# Designing a minibinder against a Cohnella DUF402 protein

The starting design was an 84-residue minibinder that laid its β-sheet against a DUF402 domain-containing protein from Cohnella. All structures and binding outcomes here came from computational prediction, with nothing measured.

Target sequence: MENADTRTFTEHAIKYDGTKKSYPCVRLRQSGDELVLLHKVREAFCMKQGDEELCIPAGAYTVAYYWLDRPYNAYYWLNPEGVYLGTYFNLVERTVVTDDAVTFHDMIVDVLAMPDGSYVVLDEEELPSPMPEFEGGSVERHLKALTDSISDTMRYLDRETYRLIASGSIR

Starting binder sequence: MRRRRYREVRVRVRIFDDGVLVKELEFDAPPGPVRLLARVKRDGEEKTVFVYLNIDEDGELVHAEVYRLDEDGEPAKDLEVEPL

In silico complex, binder last:
């Protein structure tokens, strides 16, 4: 006995080298071109860029936002007490949502937004060519679009995560 | 200027609904701005709130506010937050 609200929903991340990583998640909302998933972080991890470091503890909530019409998705993190930890934006292509999965193609570069409103760009050194030439310059354009709108996007994510908590969709 | 440190301070705050204590929060956080989402209860009714704090390097609150979103998505400031 299962319905769509209780069945495993899967995120498929296709890395730039073609490697596929898959993670079970809970679907919280699907509306128009937007999908929101939830999972709990199983093992603590840290992300570093230069002198900047952000660590996400085990048991943190990942509220993951996907859009069919944006070249990024977003992982919004809260610790178990509800404290906002930061948001990780993946630059992506070809986001596809089915009845039980979302699939996207990771374009190497990511953005980490901090609680203080600052952000850092991650993994630029992993690019196989200079960013203006990488993928015909599309990743550079998408990165600029994300960072130009990042404050507005963060306000949207804060408000929507609030609503998910208020409605009881996130416990 | 950004600070990414593992040094944390103990933060304690109380949230009041019309003068009635409805929540105590205690957590570790680095200095700087902190925002969080919390649930509070009064008389069996649950509300969701944003809490925004700004914490100096000694752990003192230099700013604290709490609000909920009304039906139109606008801030409603009918609660109070205080350091413990």

The binder's third strand ran along target residues 82–84, with Arg35 and Leu37 making backbone hydrogen bonds to the target's Tyr84 and Gly82. Beside this seam, the binder's Leu37, Thr48, Phe50 and Leu69 surrounded Tyr162 on a target helix. Each round was compared with the baseline, the best design up to that point.

## 1. Positions 6 and 35

Changing tyrosine 6 to histidine and arginine 35 to threonine gave a large predicted loss, with no reliable bound structure. The binder's Tyr6, in a loop, had made no stable contact. Arg35 had packed against the target's Tyr84, formed a salt bridge with Asp158 and hydrogen-bonded to the Pro115 backbone. Short, polar threonine may have covered Tyr84 poorly, though neither substitution was tested alone.

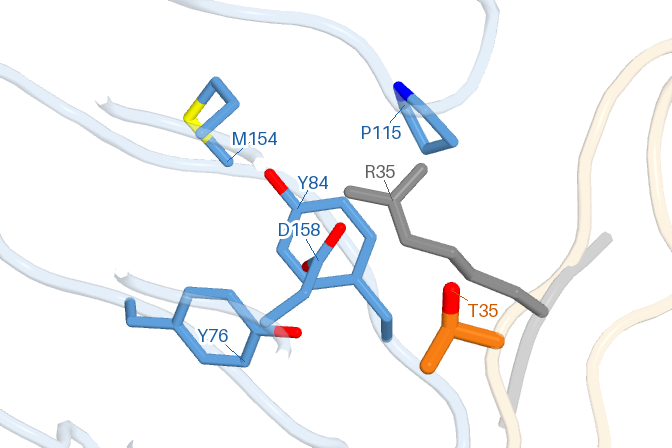
Arginine 35 to threonine, near target Tyr84, Pro115 and Asp158, with the old side chain gray, the new one orange and target residues blue. Only one of the repeated predictions is pictured each time, with dashes for its possible hydrogen bonds; the text goes by what most predictions agree on, which may be fewer bonds.

## 2. Positions 35 and 69

Arginine 35 to glutamine, with leucine 69 to glutamate, was expected to reduce affinity sharply. The model could not place this variant with confidence. On the binder's fifth strand, Leu69 had rested against the target's Arg159 and Tyr162. Glutamate might pair with an arginine, but would be a poor cover for the tyrosine ring, and glutamine put another polar group beside Tyr84.

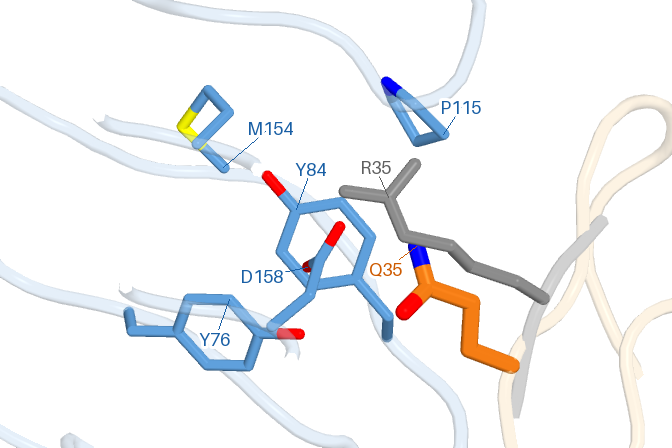
Arginine 35 to glutamine, near target Tyr84, Pro115 and Asp158.

## 3. Positions 33 and 37

The variant with proline 33 to histidine and leucine 37 to valine underperformed badly in silico, and its position was uncertain. The binder's Pro33 had touched target Asp116, while Leu37 had reached Leu78, Thr161, Tyr162 and Ile165. Valine, one carbon shorter, may have left that largely hydrophobic patch underfilled.

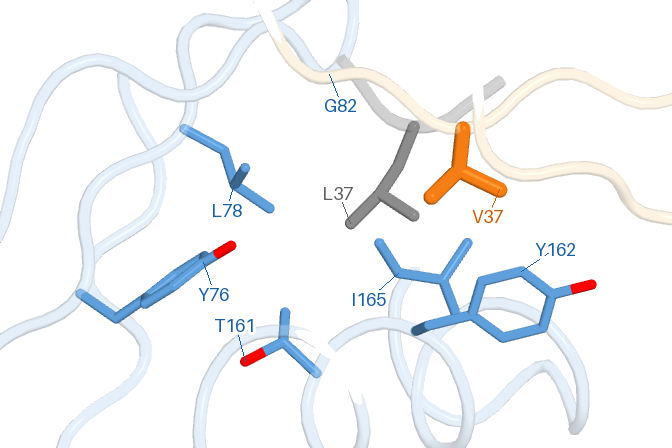
Leucine 37 to valine, among target Leu78, Thr161, Tyr162 and Ile165.

## 4. Positions 33 and 52

For proline 33 to histidine with tyrosine 52 to alanine, the predicted effect was negative. His33 did not keep the contact with target Asp116, and the binder's Leu37 lost touch with target Thr161. Binder position 52 made no stable contact either way. Since His33 appeared here with a milder loss, Val37 probably contributed to the severity of round 3.

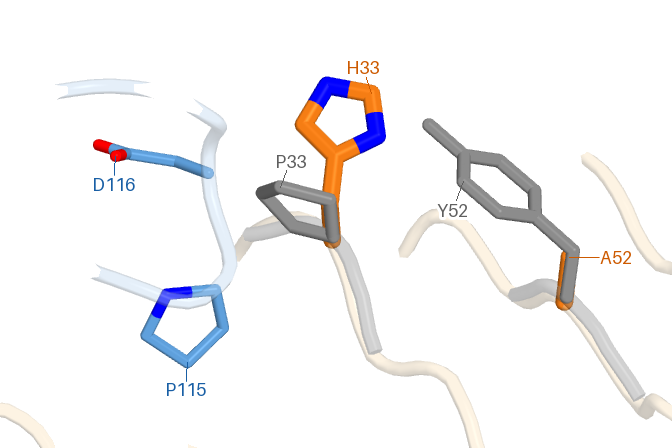
Proline 33 to histidine and tyrosine 52 to alanine, with target Pro115 and Asp116.

## 5. Positions 1 and 2

Methionine 1 to proline and arginine 2 to tyrosine produced a predicted gain, and this variant became the baseline. The contacts offered little explanation. Binder position 1 stayed clear of the target, and position 2 merely went from grazing target Glu52 to grazing Asp51.

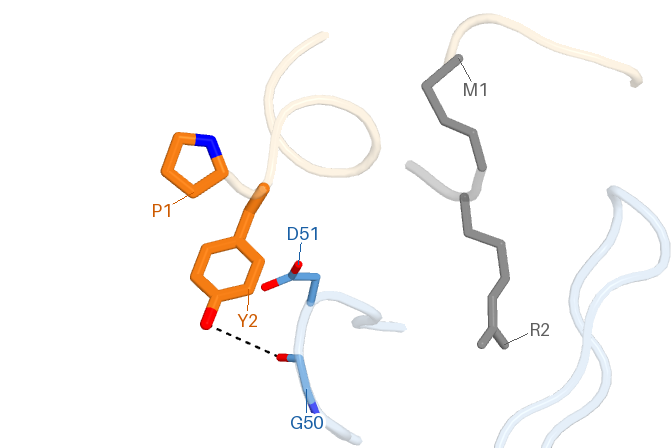
Arginine 2 to tyrosine and methionine 1 to proline, near target Gly50 and Asp51, with the old binder overlaid on the new pose.

## 6. Positions 35 and 36

Arginine 35 to leucine, with leucine 36 to alanine, was expected to enhance affinity, and both were carried into the baseline. Leu35 kept the backbone hydrogen bond and packing with target Tyr84, while giving up the bonds to Asp158 and Pro115. Ala36 still touched target Val83. Elsewhere, the backbone of binder Gly73 gained a hydrogen bond to target Arg159, and Leu37 lost contact with target Leu78.

The salt bridge was thus dispensable in this design. Leucine and arginine both offer a stretch of hydrocarbon, which may be what Tyr84 needed, but the gain could not be credited to either substitution alone.

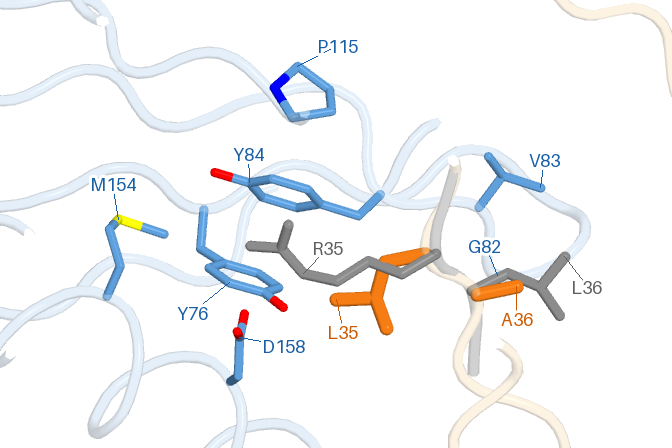
Arginine 35 to leucine and leucine 36 to alanine, beside target Val83, Tyr84 and Asp158.

## 7. Positions 1 and 2

Reverting proline 1 to methionine and tyrosine 2 to arginine left predicted binding essentially unchanged, so the baseline kept Pro1 and Tyr2. Tyr2 had brushed the target's acidic residues 51–53, and Arg2 brushed only Asp51. The benefit in round 5 therefore looked uncertain, or dependent on the rest of the design.

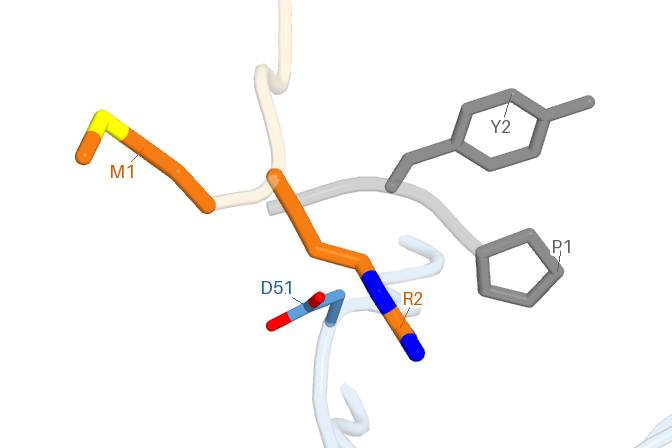
Tyrosine 2 to arginine and proline 1 to methionine, near target Asp51, with the old binder overlaid on the new pose.

## 8. Positions 36 and 69

With alanine 36 to glutamine and leucine 69 to valine, the design was much less likely to bind, by the model. No dependable complex emerged. Glutamine placed a polar group where alanine had met target Val83, and valine may have lacked leucine's reach toward target Arg159 and Tyr162.

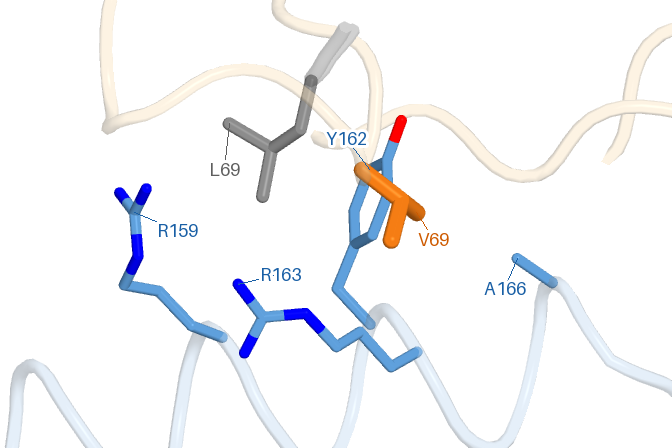
Leucine 69 to valine, near target Arg159 and Tyr162, overlaid on the earlier design's pose.

## 9. Positions 39 and 50

A large predicted loss followed arginine 39 to tryptophan and phenylalanine 50 to lysine, leaving the binding mode unresolved. Arg39 had lain against the target's Ile165 and Arg171 and hydrogen-bonded to the Ile170 backbone, an arrangement that rigid tryptophan might not reproduce. Phe50 had packed against target Asp158 and Tyr162. Lysine offered a charge for the aspartate but no ring for the tyrosine.

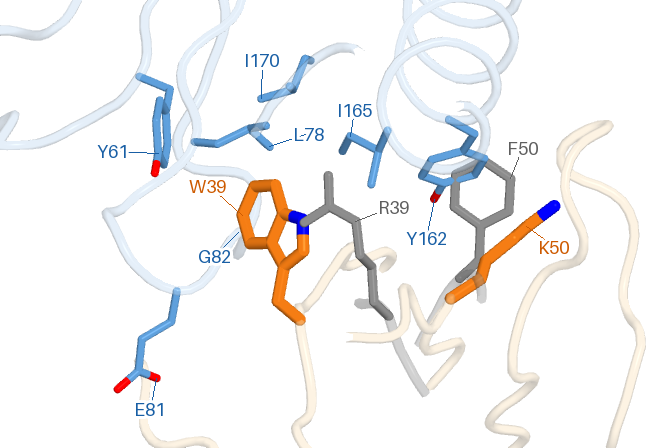
Arginine 39 to tryptophan and phenylalanine 50 to lysine, with target Tyr162, Ile165 and Ile170.

## 10. Positions 37 and 69

Leucine 37 to phenylalanine, with leucine 69 to serine, had a strongly negative predicted effect. The model found no convincing placement. Both leucines had flanked target Tyr162: phenylalanine may have crowded one side, while serine removed most of the hydrophobic surface on the other.

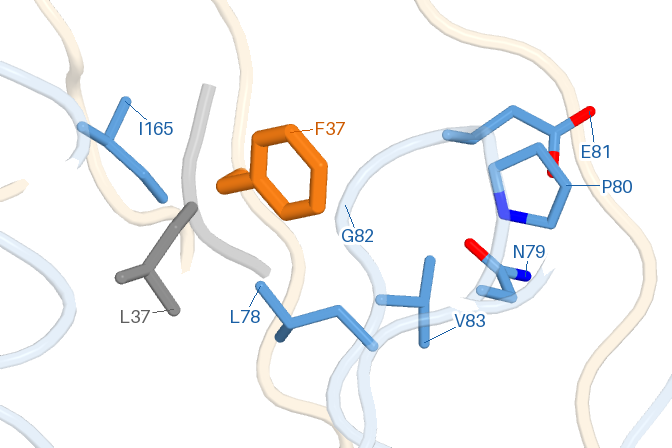
Leucine 37 to phenylalanine, near target Leu78, Gly82 and Ile165, overlaid on the earlier design's pose.

## 11. Positions 35 and 36

Leucine 35 to glutamate and alanine 36 to tyrosine together underperformed by a wide margin in silico, without a trustworthy pose. Glutamate replaced the hydrophobic partner of target Tyr84 and may have been repelled by nearby Asp158. Tyrosine could also have been too bulky beside target Val83, which had accommodated leucine and alanine.

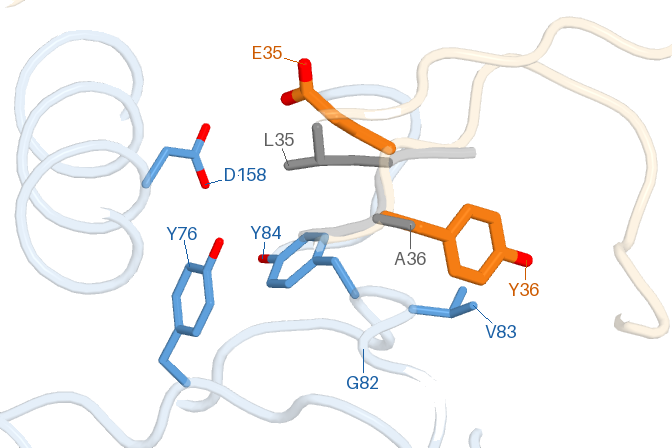
Leucine 35 to glutamate and alanine 36 to tyrosine, near target Val83, Tyr84 and Asp158, overlaid on the earlier design's pose.

## 12. Positions 27 and 73

Phenylalanine 27 to methionine, with glycine 73 to serine, was expected to reduce affinity greatly, and the docking became uncertain. Phe27, on the binder's second strand, had covered target Val83, perhaps more firmly than flexible methionine could. Glycine allows unusual backbone angles, so serine may have disturbed the backbone hydrogen bond to target Arg159.

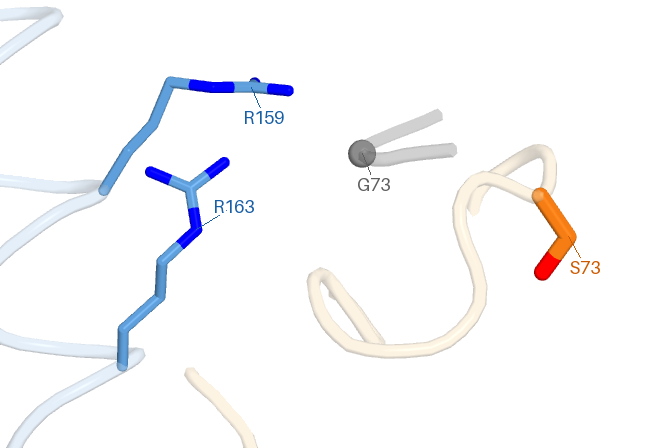
Glycine 73 to serine, near target Arg159 and Arg163, overlaid on the earlier design's pose.

## 13. Positions 37 and 48

Changing leucine 37 to arginine and threonine 48 to isoleucine made binding far less likely, by the model, which settled on no clear complex. Arginine would have pushed a charge against the target's Thr161, Tyr162 and Ile165. Thr48 had packed on target Tyr162, Ile165 and Ala166, and its backbone had hydrogen-bonded to Tyr162. Isoleucine seemed chemically plausible there, but its own effect could not be separated.

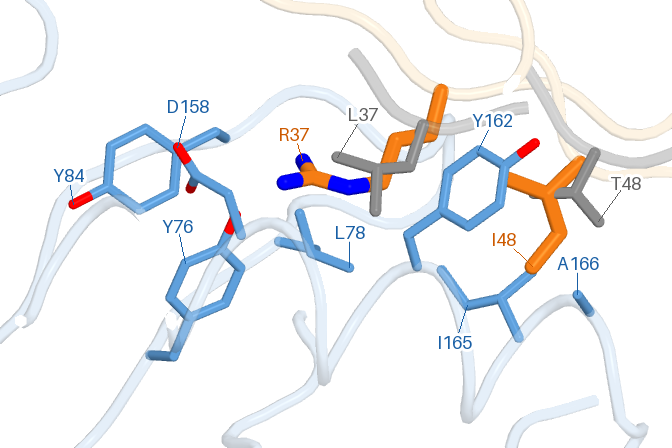
Leucine 37 to arginine and threonine 48 to isoleucine, near target Tyr162, Ile165 and Ala166, overlaid on the earlier design's pose.

## 14. Positions 3 and 50

Arginine 3 to tyrosine and phenylalanine 50 to serine brought a steep predicted loss and no well-defined pose. Arg3 had made a backbone hydrogen bond with target Asp51, and its charge may have suited that acidic stretch. Serine, like lysine earlier, removed the ring that had met target Tyr162.

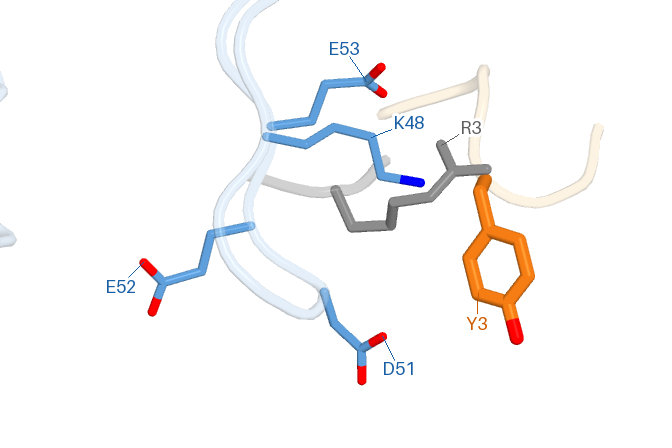
Arginine 3 to tyrosine, near target Asp51, Glu52 and Glu53, overlaid on the earlier design's pose.

## 15. Positions 2 and 49

The predicted effect of tyrosine 2 to glutamate with valine 49 to isoleucine was severely negative, with no credible placement. The old contacts hardly explained this, since Tyr2 had only skimmed target residues 51–53, and Val49 target Tyr162. Repulsion between glutamate and that acidic stretch was one possibility.

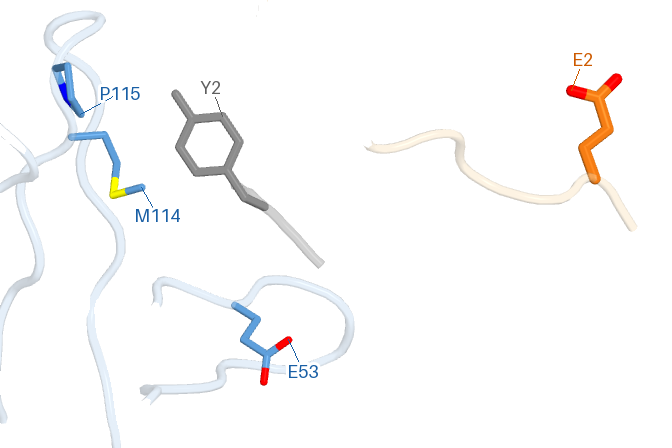
Tyrosine 2 to glutamate, near target Glu53, Met114 and Pro115, overlaid on the earlier design's pose.

## What the target wants from a binder

The best design came from round 6 and carried Pro1, Tyr2, Leu35 and Ala36. It outperformed the start in silico, with a confidently modelled interface.

Final binder sequence: PYRRRYREVRVRVRIFDDGVLVKELEFDAPPGPVLALARVKRDGEEKTVFVYLNIDEDGELVHAEVYRLDEDGEPAKDLEVEPL

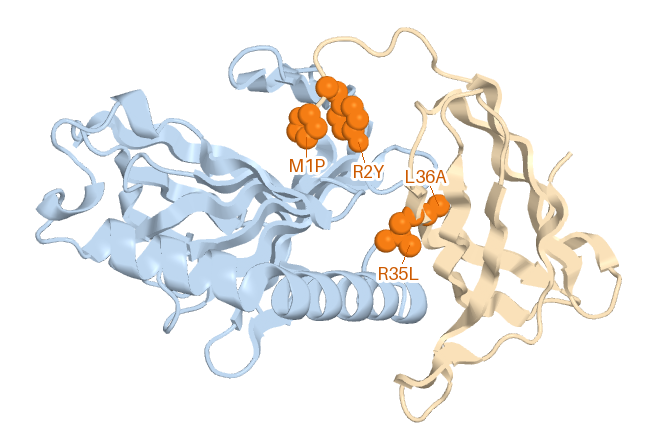
The final complex, with the target pale blue, the binder pale orange and side chains that differ from the start as orange spheres.

Because substitutions came in pairs, preferences at single positions remain inferences. The predictions favor a binder strand paired with the target's Gly82 and Tyr84, with leucine at binder position 35 against Tyr84, and Ala36 and Phe27 against Val83. They also favor enclosing target Tyr162 with leucines at binder positions 37 and 69, an aromatic ring at 50 and threonine at 48. At the edges, they support keeping the binder's Pro33, Arg39 and Gly73.

The predictions argue against short polar or acidic side chains at binder position 35, polar or very bulky ones at 36, and any of the tested changes in size or polarity at 37, 50 and 69. Negative charge near the target's Asp51–Glu53 stretch also looks best avoided.